Side-chain swaps in a minibinder directed at TsaE

TsaE is a bacterial protein required for the biosynthesis of threonylcarbamoyladenosine, a modified nucleoside of tRNA. The target sequence was: MEITTHSTQETKEFANKIAKGISLGMIIALYGDLGSGKTTFTRFLVEALGEKGRVQSPTFVIARKYGHINHVDLYRLSTEQEVEDLGFKDMVEDKESITIVEWPDLAEKLLPKDTLRIYFEYIDESSRRIKL

The site comprised a β-strand, the loop leading into it, and a nearby helix with its flanking loops. The binder was a 91-residue miniprotein with this starting sequence: SYSNMKKLYEKRFTHTNDEGDSHDYDLRIYERGSFLFVVLQLVSDPSVEPSIAVLKPAPVPELKEIIENWLKENGVVYTLDLEELLKAMAQ

Predicted starting complex, target first:
């Protein structure tokens, strides 16, 4: 499936739609560079699945767990050992959790085959492409 | 499953929410590898899953601010004592 969004509100509406199809035990992997709309979508998705909006922390926050939601950002990690020390494998194996991972490349070998993969692209100032 | 990690900090405190309900929380900080695991547990209802933040180390004043902001994300207002946190991070 592929869509083009023309505003932040359209990104929010799409995140809400995706959230309705997510259940416990699912893994969502998010791919996209800075400016691609990934971070905006992720915030809306986490809000739709949880109780509150994500606070953008300084560069030191790698993972958060709220209720059944694990939210992981691997951007700052450099090694598979760090992914292991984070406990990422336990998160993805937990059938009572939903795990959302940004920048998933370093952890790719740990992702199940049925991982929902969402790709984000910059088109222009107001437009983004989302593919899944 | 934090029992096999090095515990650096533990504090029990009471928070009264906007509705006037008071709850006791445990705030714990563990270390594994290059990460700090900050765990917030509701004491009165252990069936509630703890909230967890996983952090890279930072200068202690910045770490204090990061943890306090994260507590607010969880609907909890608590001010950490800087000297207690400095002592905990120095061990």
């Amino acid at each position: 499936m592929e869509i083009t969004t023309h505003s932040t509100q359209e990104t929010k509406e799409f995140a809400n739609k995706i959230a309705k199809g997510i259940s416990l035990g699912m893994i969502i992997a998010l791919y996209g560079d800075l400016g691609s709309g990934k971070t905006t979508f992720t915030r809306f998705l986490v809000e739709a699945l949880g109780e509150k909006g994500r606070v953008q922390s300084p560069t030191f926050v790698i993972a958060r767990k709220y209720g059944h939601i694990n939210h992981v950002d691997l951007y700052r990690l450099s090694t598979e050992q760090e992914v292991e020390d984070l406990g990422f494998k336990d998160m993805v194996e937990d059938k009572e959790s939903i795990t959302i991972v940004e920048w998933p490349d370093l952890a790719e070998k740990l992702l199940p085959k049925d991982t929902l993969r969402i790709y984000f692209e910059y088109i222009d100032e107001s437009s983004r492409r989302i593919k899944l | 499953s934090y029992s096999n990690m090095k515990k650096l900090y533990e504090k029990r405190f009471t928070h009264t929410n906007d509705e006037g309900d008071s709850h006791d929380y445990d705030l714990r900080i563990y270390e594994r590898g290059s990460f700090l695991f900050v765990v917030l547990q509701l004491v009165s209802d252990p069936s509630v899953e703890p909230s967890i933040a996983v952090l890279k180390p930072a200068p202690v004043p910045e770490l204090k601010e990061i943890i306090e902001n994260w507590l607010k994300e969880n609907g909890v207002v608590y001010t950490l004592d800087l000297e207690e946190l400095l002592k905990a991070m120095a061990q």

In the starting complex, the binder's fourth strand paired with the target through backbone hydrogen bonds, along the stretch from target Phe60 to Lys65. Phe35 and Phe37 of the binder's third strand rested against Leu86 in the target helix, and the binder's first helix lay over target Phe60, Arg64 and Tyr66. Each variant below carried one swap and was compared with its parent, the best design up to that point. All structures and effects described here were predicted by a model, and none was tested by experiment.

Variant 1. The swap p.Lys87Ala shortened a lysine in the binder's second helix that had no persistent contact with the target. It was predicted to be tolerated, without benefit, and the starting design remained the parent. Alanine was likewise out of contact, so the lost charge probably had little bearing on recognition.

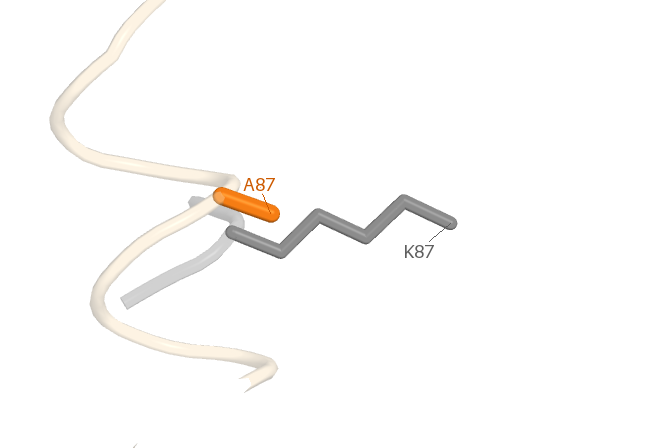
The binder's p.Lys87Ala swap, with the old side chain in gray and the new one in orange; target residues, blue in the close-ups, are too distant to appear here. Dashes in these pictures mark polar contacts in a single prediction; the discussion ignores those that don't recur across predictions.

Variant 2. In the loop after the binder's fourth strand, p.Ala58Val enlarged an alanine that lay against target Phe60. The predicted effect was neutral, and the swap was not kept. Valine made no lasting contact with the target in this complex, so its extra hydrophobic surface apparently went unused.

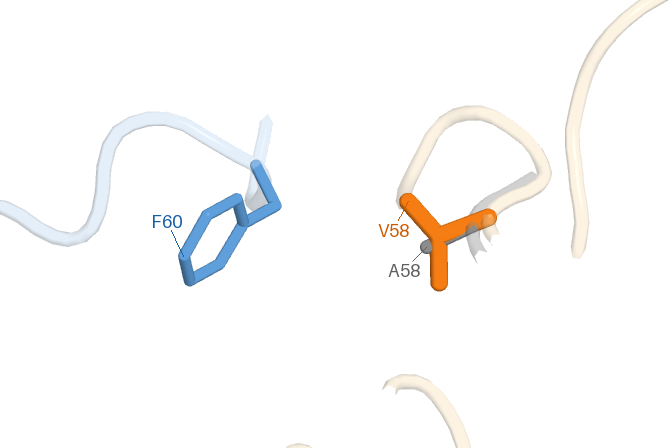
The binder's p.Ala58Val swap, shown with target Phe60.

Variant 3. Binder Lys56, just beyond the fourth strand, formed a backbone hydrogen bond with target Phe60, touched Ile62 and made a salt bridge with Glu82. With p.Lys56Ile, the variant was predicted to bind about as well as the parent, which was retained. Isoleucine preserved the backbone bond and the Ile62 contact, and exchanged the salt bridge for packing against target Phe60 and Arg76. The added packing may have offset the loss of the ion pair.

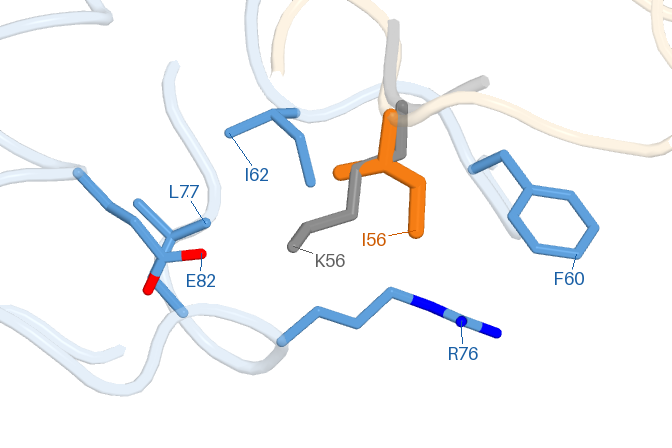
The binder's p.Lys56Ile swap among target Phe60, Ile62, Arg76, Leu77 and Glu82.

Variant 4. The swap p.Lys56Leu replaced the same binder lysine, the partner of target Phe60, Ile62 and Glu82. It was predicted neither to stabilize nor to destabilize the complex, and was set aside. Leucine made the same contacts as isoleucine, which suggested that the position was indifferent to where the side chain branched.

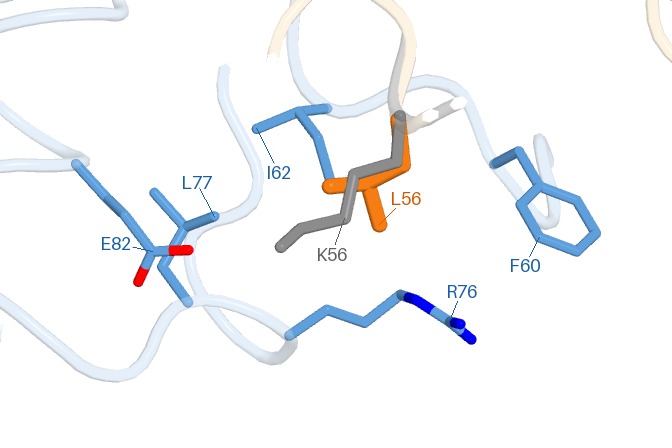
The binder's p.Lys56Leu swap among target Phe60, Ile62, Arg76, Leu77 and Glu82.

Variant 5. Within the binder's fourth strand, p.Leu55Met altered a residue that rested on target Val61. By the model, the variant was about as likely to bind as the parent, which stayed in place. Methionine also met Val61, and one nonpolar side chain of this size seemed to serve as well as the other.

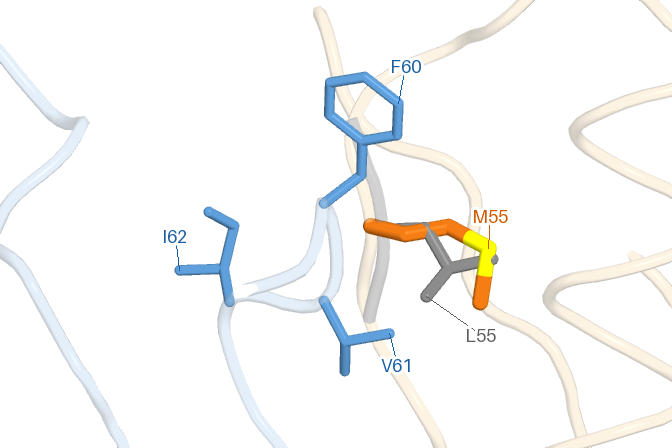
The binder's p.Leu55Met swap, with target Phe60, Val61 and Ile62.

Variant 6. Earlier in that strand, p.Ser51Trp put a large aromatic group in place of a serine that only grazed target Lys65 and Tyr66. Predicted binding was essentially unchanged, and the serine was kept. Tryptophan did lie against target Tyr66, but this additional contact brought no evident gain, for reasons the contacts did not reveal.

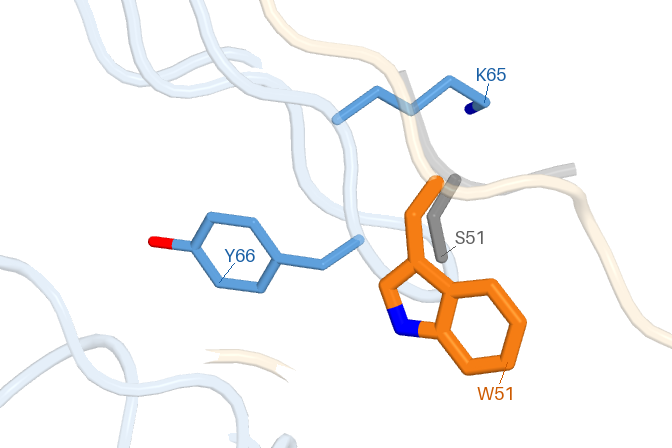
The binder's p.Ser51Trp swap, with target Lys65 and Tyr66.

Variant 7. The swap p.Phe37Leu removed an aromatic ring from the binder's third strand, where it had pressed against target Leu86. The variant was predicted to bind worse and was discarded. Leucine had no stable contact with the target, and the hydrogen bond from binder Arg32 to the backbone of target Asp85 also disappeared. Hydrophobicity alone thus seemed insufficient: the reach and broad face of the ring probably helped seat this part of the binder against the target helix.

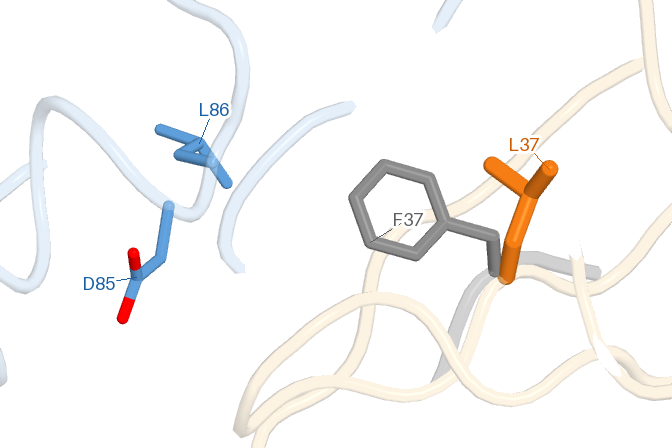
The binder's p.Phe37Leu swap, with target Asp85 and Leu86.

Variant 8. In the loop before the binder's fourth strand, p.Glu49Arg reversed the charge of a residue in marginal contact with target Lys65 and Gly67. The swap was predicted to stabilize the complex, and this variant became the parent. Arginine formed a salt bridge with target Asp94 and hydrogen bonds to target Ser97 and the backbone of Gly67. Its long side chain and positive guanidinium group probably suited this patch of acceptors and negative charge, to which glutamate could donate no side-chain hydrogen bond.

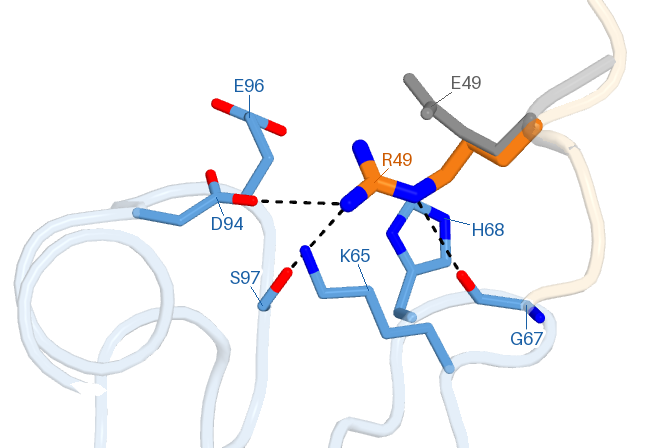
The binder's p.Glu49Arg swap, with target Lys65, Gly67, His68, Asp94, Glu96 and Ser97.

Variant 9. The swap p.Glu73Asn shortened and neutralized a residue of the binder's first helix. This glutamate had engaged target Arg64 and Tyr66 in the starting complex, but in the Arg49 parent it lay against target Gln56 and hydrogen-bonded to it. The change was predicted to be tolerated, with no advantage, and was not carried forward. Asparagine touched target Arg54 instead, suggesting that the bond to Gln56 was either worth little or readily replaced.

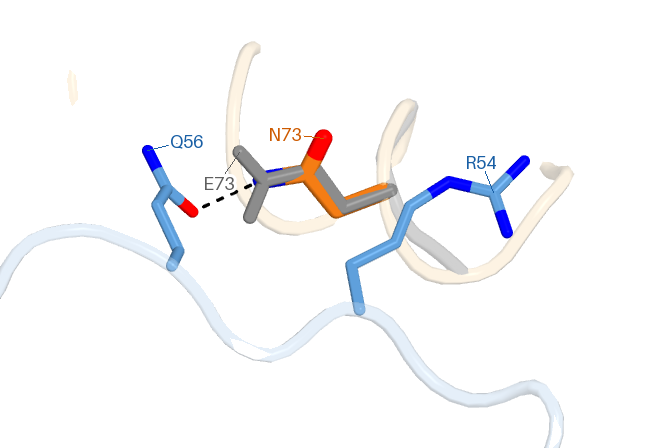
The binder's p.Glu73Asn swap, with target Arg54 and Gln56.

Variant 10. At the adjacent helical position, p.Asn74Gln lengthened a binder side chain that only brushed target Arg54. The predicted effect was negligible, and the parent stood. Glutamine made an equally faint contact with target Tyr66, so neither amide appeared to be engaged closely enough to matter.

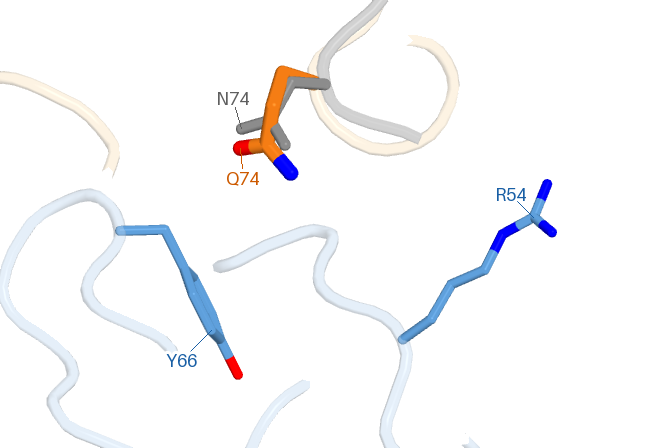
The binder's p.Asn74Gln swap, with target Arg54 and Tyr66.

Variant 11. Also in the binder's first helix, p.Ile67Val trimmed a residue with no sustained target contact. The variant was predicted to bind much like the parent and was not adopted. Valine also stayed clear of the target, and the binder presumably accommodated the loss of a methyl group without disturbing the interface.

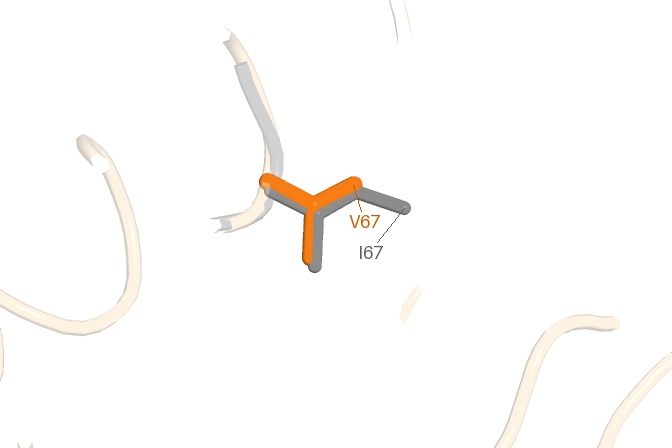
The binder's p.Ile67Val swap, with no target residue near enough to be shown.

Variant 12. The swap p.Glu73Asp kept the charge but shortened the reach of the binder glutamate that touched and hydrogen-bonded to target Gln56. The variant was no more or less likely to bind, by the model, and glutamate was retained. Aspartate lost the Gln56 interaction and merely skimmed target Gly53 and Arg54. Together with the asparagine variant, this implied that the parent depended little on that hydrogen bond.

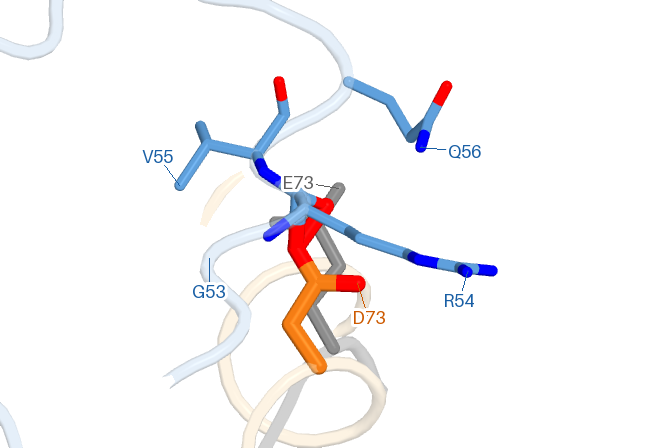
The binder's p.Glu73Asp swap, with target Gly53, Arg54, Val55 and Gln56.

Variant 13. With p.Phe37Arg, a long, charged side chain replaced the binder ring that lay on target Leu86. The swap was predicted to be damaging and was rejected. Arginine hydrogen-bonded to the backbone of Leu86, but binder Arg32 lost its bond to the backbone of target Asp85, and binder Glu73 no longer packed against target Gln56. Binder Arg49 also came close to the like charge of target Lys65. Both replacements of Phe37 had therefore cost the Leu86 packing and the Arg32 bond, consistent with a supporting role for the ring that a new polar contact could not fill.

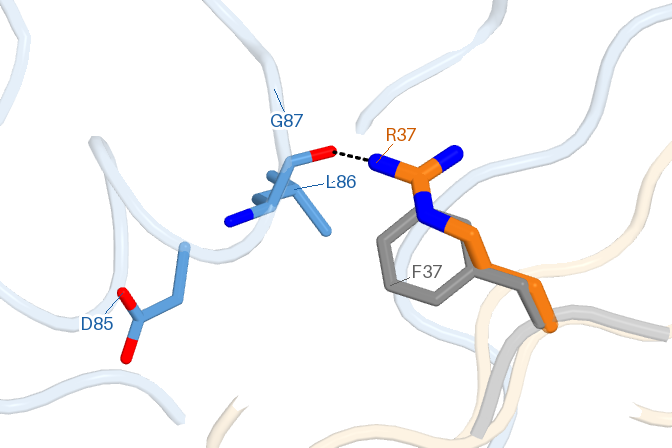
The binder's p.Phe37Arg swap, with target Asp85, Leu86 and Gly87.

Variant 14. In the loop between the binder's second and third strands, p.Gly33Arg added a side chain where glycine had scarcely reached target Asp85. The predicted stability of the complex was about the same, and the parent was unchanged. Arginine lay along Asp85 and formed a salt bridge with it. The costs of desolvating the charges and ordering a flexible side chain may have cancelled the attraction.

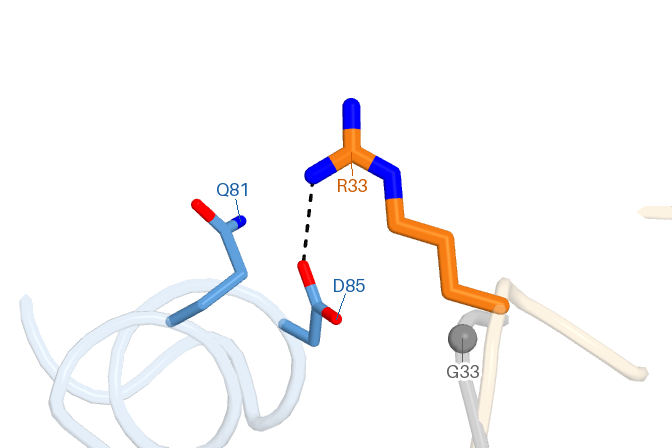
The binder's p.Gly33Arg swap, with target Gln81 and Asp85.

Variant 15. The swap p.Lys56Ala cut back the binder lysine, which in this parent touched target Ile62 and formed a salt bridge with Glu82. It was predicted to be tolerated but offered no gain, so lysine stayed. Alanine made a backbone hydrogen bond with target Phe60 and contacted both Phe60 and Ile62. Since isoleucine, leucine and alanine all gave up the salt bridge without a predicted penalty, neither charge nor bulk seemed necessary here.

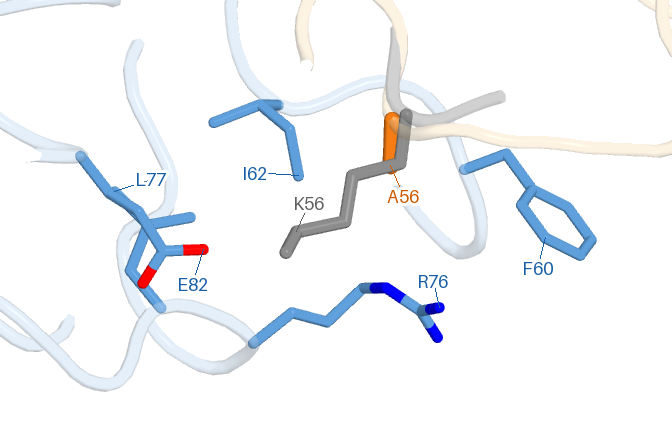
The binder's p.Lys56Ala swap among target Phe60, Ile62, Arg76, Leu77 and Glu82.

Variant 16. The swap p.Ala58Val was made in the Arg49 parent, where this loop alanine had no persistent target contact. The predicted effect was positive, and the variant, carrying both Arg49 and Val58, became the parent. Valine packed against target Phe60, and the binder shifted on the site. Binder Ser51 gained a backbone hydrogen bond with target Lys65, and binder Ile52 came to rest on target Val61 and Arg64, while Arg49 lost its links to target Gly67, Asp94 and Ser97. The benefit probably came from the rearranged interface as a whole, including the nonpolar contact with Phe60. The same swap had been neutral in variant 2, so its value appeared to depend on the residue at binder position 49, although the contacts did not explain how.

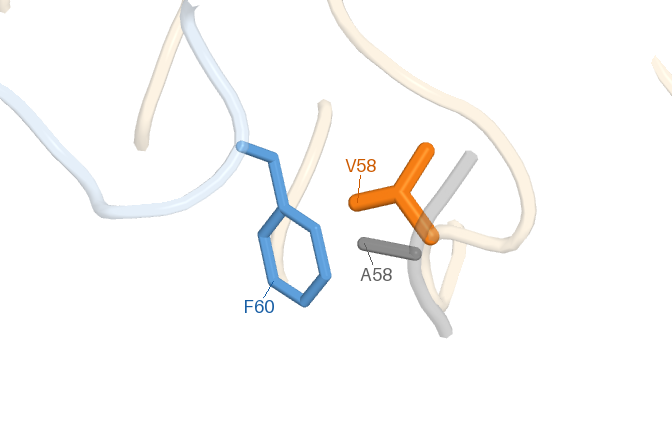
The p.Ala58Val swap in the Arg49 binder, shown with target Phe60.

Variant 17. In the loop before the binder's third strand, p.Ser34Ala removed the hydroxyl of a serine at the fringe of target Glu82 and Asp85. The variant was predicted to bind about as well as its parent and was not kept. Alanine had the same glancing contacts, suggesting that the hydroxyl had contributed little.

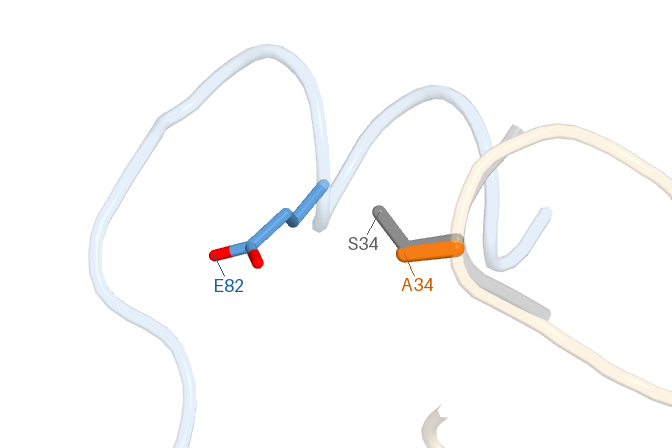
The binder's p.Ser34Ala swap, with target Glu82.

Variant 18. The swap p.Pro57Ser replaced a binder loop proline that lightly touched target Phe60. The predicted effect was neutral, and proline was retained. Serine remained at the edge of Phe60. Elsewhere, binder Pro50 gained contact with target Tyr66, and binder Leu55 gained contact with target Phe60 while leaving Leu77. These small adjustments may have balanced one another.

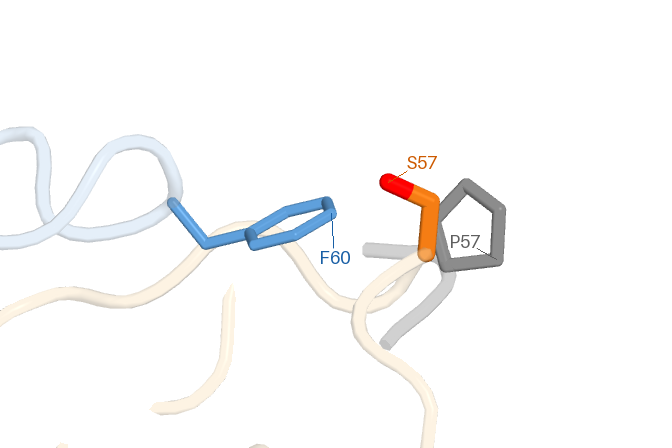
The binder's p.Pro57Ser swap, with target Phe60.

The best design overall was variant 16, which combined p.Glu49Arg with p.Ala58Val. It was predicted to bind far better than the starting design, and its interface was modelled with confidence. Its sequence was: SYSNMKKLYEKRFTHTNDEGDSHDYDLRIYERGSFLFVVLQLVSDPSVRPSIAVLKPVPVPELKEIIENWLKENGVVYTLDLEELLKAMAQ

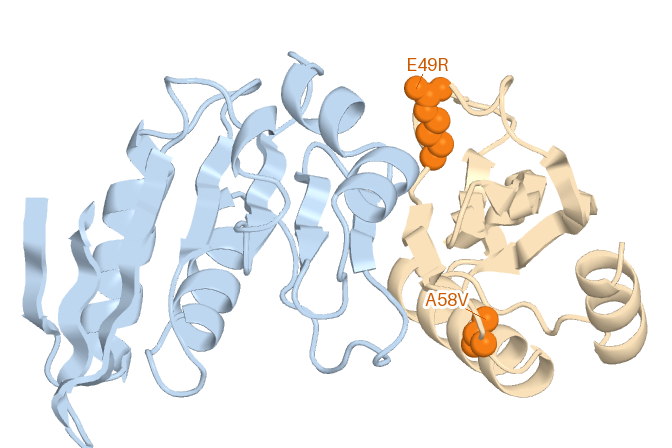
The whole final complex, with the target in pale blue, the binder in pale orange and the changed side chains, binder Arg49 and Val58, as orange spheres.

Taken together, the predictions favored a binder that paired a strand with TsaE and covered the nonpolar residues nearby. In the final complex, binder Ser51 made backbone hydrogen bonds with target Lys65, binder Ala53 with target Ile62 and Ala63, and binder Leu55 with target Phe60. Binder Ile52, Val54 and Lys56 had held these roles at the start, so the pairing had slipped by one residue. Nonpolar side chains accompanied it, with binder Ile52 on target Val61 and Arg64, and binder Leu55 on target Ile62 and Leu77. Target Phe60 was surrounded by binder Val54, Val58, Glu62 and Ile66, a mostly aliphatic setting for its ring.

At the target helix, the favored design presented aromatic side chains. Binder Phe35 spanned target Ile62, Leu77, Glu82, Asp85 and Leu86, while binder Phe37 covered Leu86 and binder Arg32 bonded to the backbone of Asp85. Of these binder residues only Phe37 was varied, so the importance of the others was inferred from their contacts alone. The predictions also favored arginine at binder position 49 together with valine at 58, even though the arginine's earlier contacts did not survive the shift.

The changes to avoid, by the model, were a smaller aliphatic or a positively charged residue in place of binder Phe37. Added contacts at binder positions 33 and 51 brought no predicted gain, and positions 56 and 73 accepted every replacement tried. Those tolerances were found before the binder shifted, however, and might not hold in the final arrangement, where binder Glu73 formed salt bridges with target Arg54 and Arg64. The pattern the predictions favored was a paired strand, nonpolar cover for target Phe60 and a phenylalanine ring against target Leu86.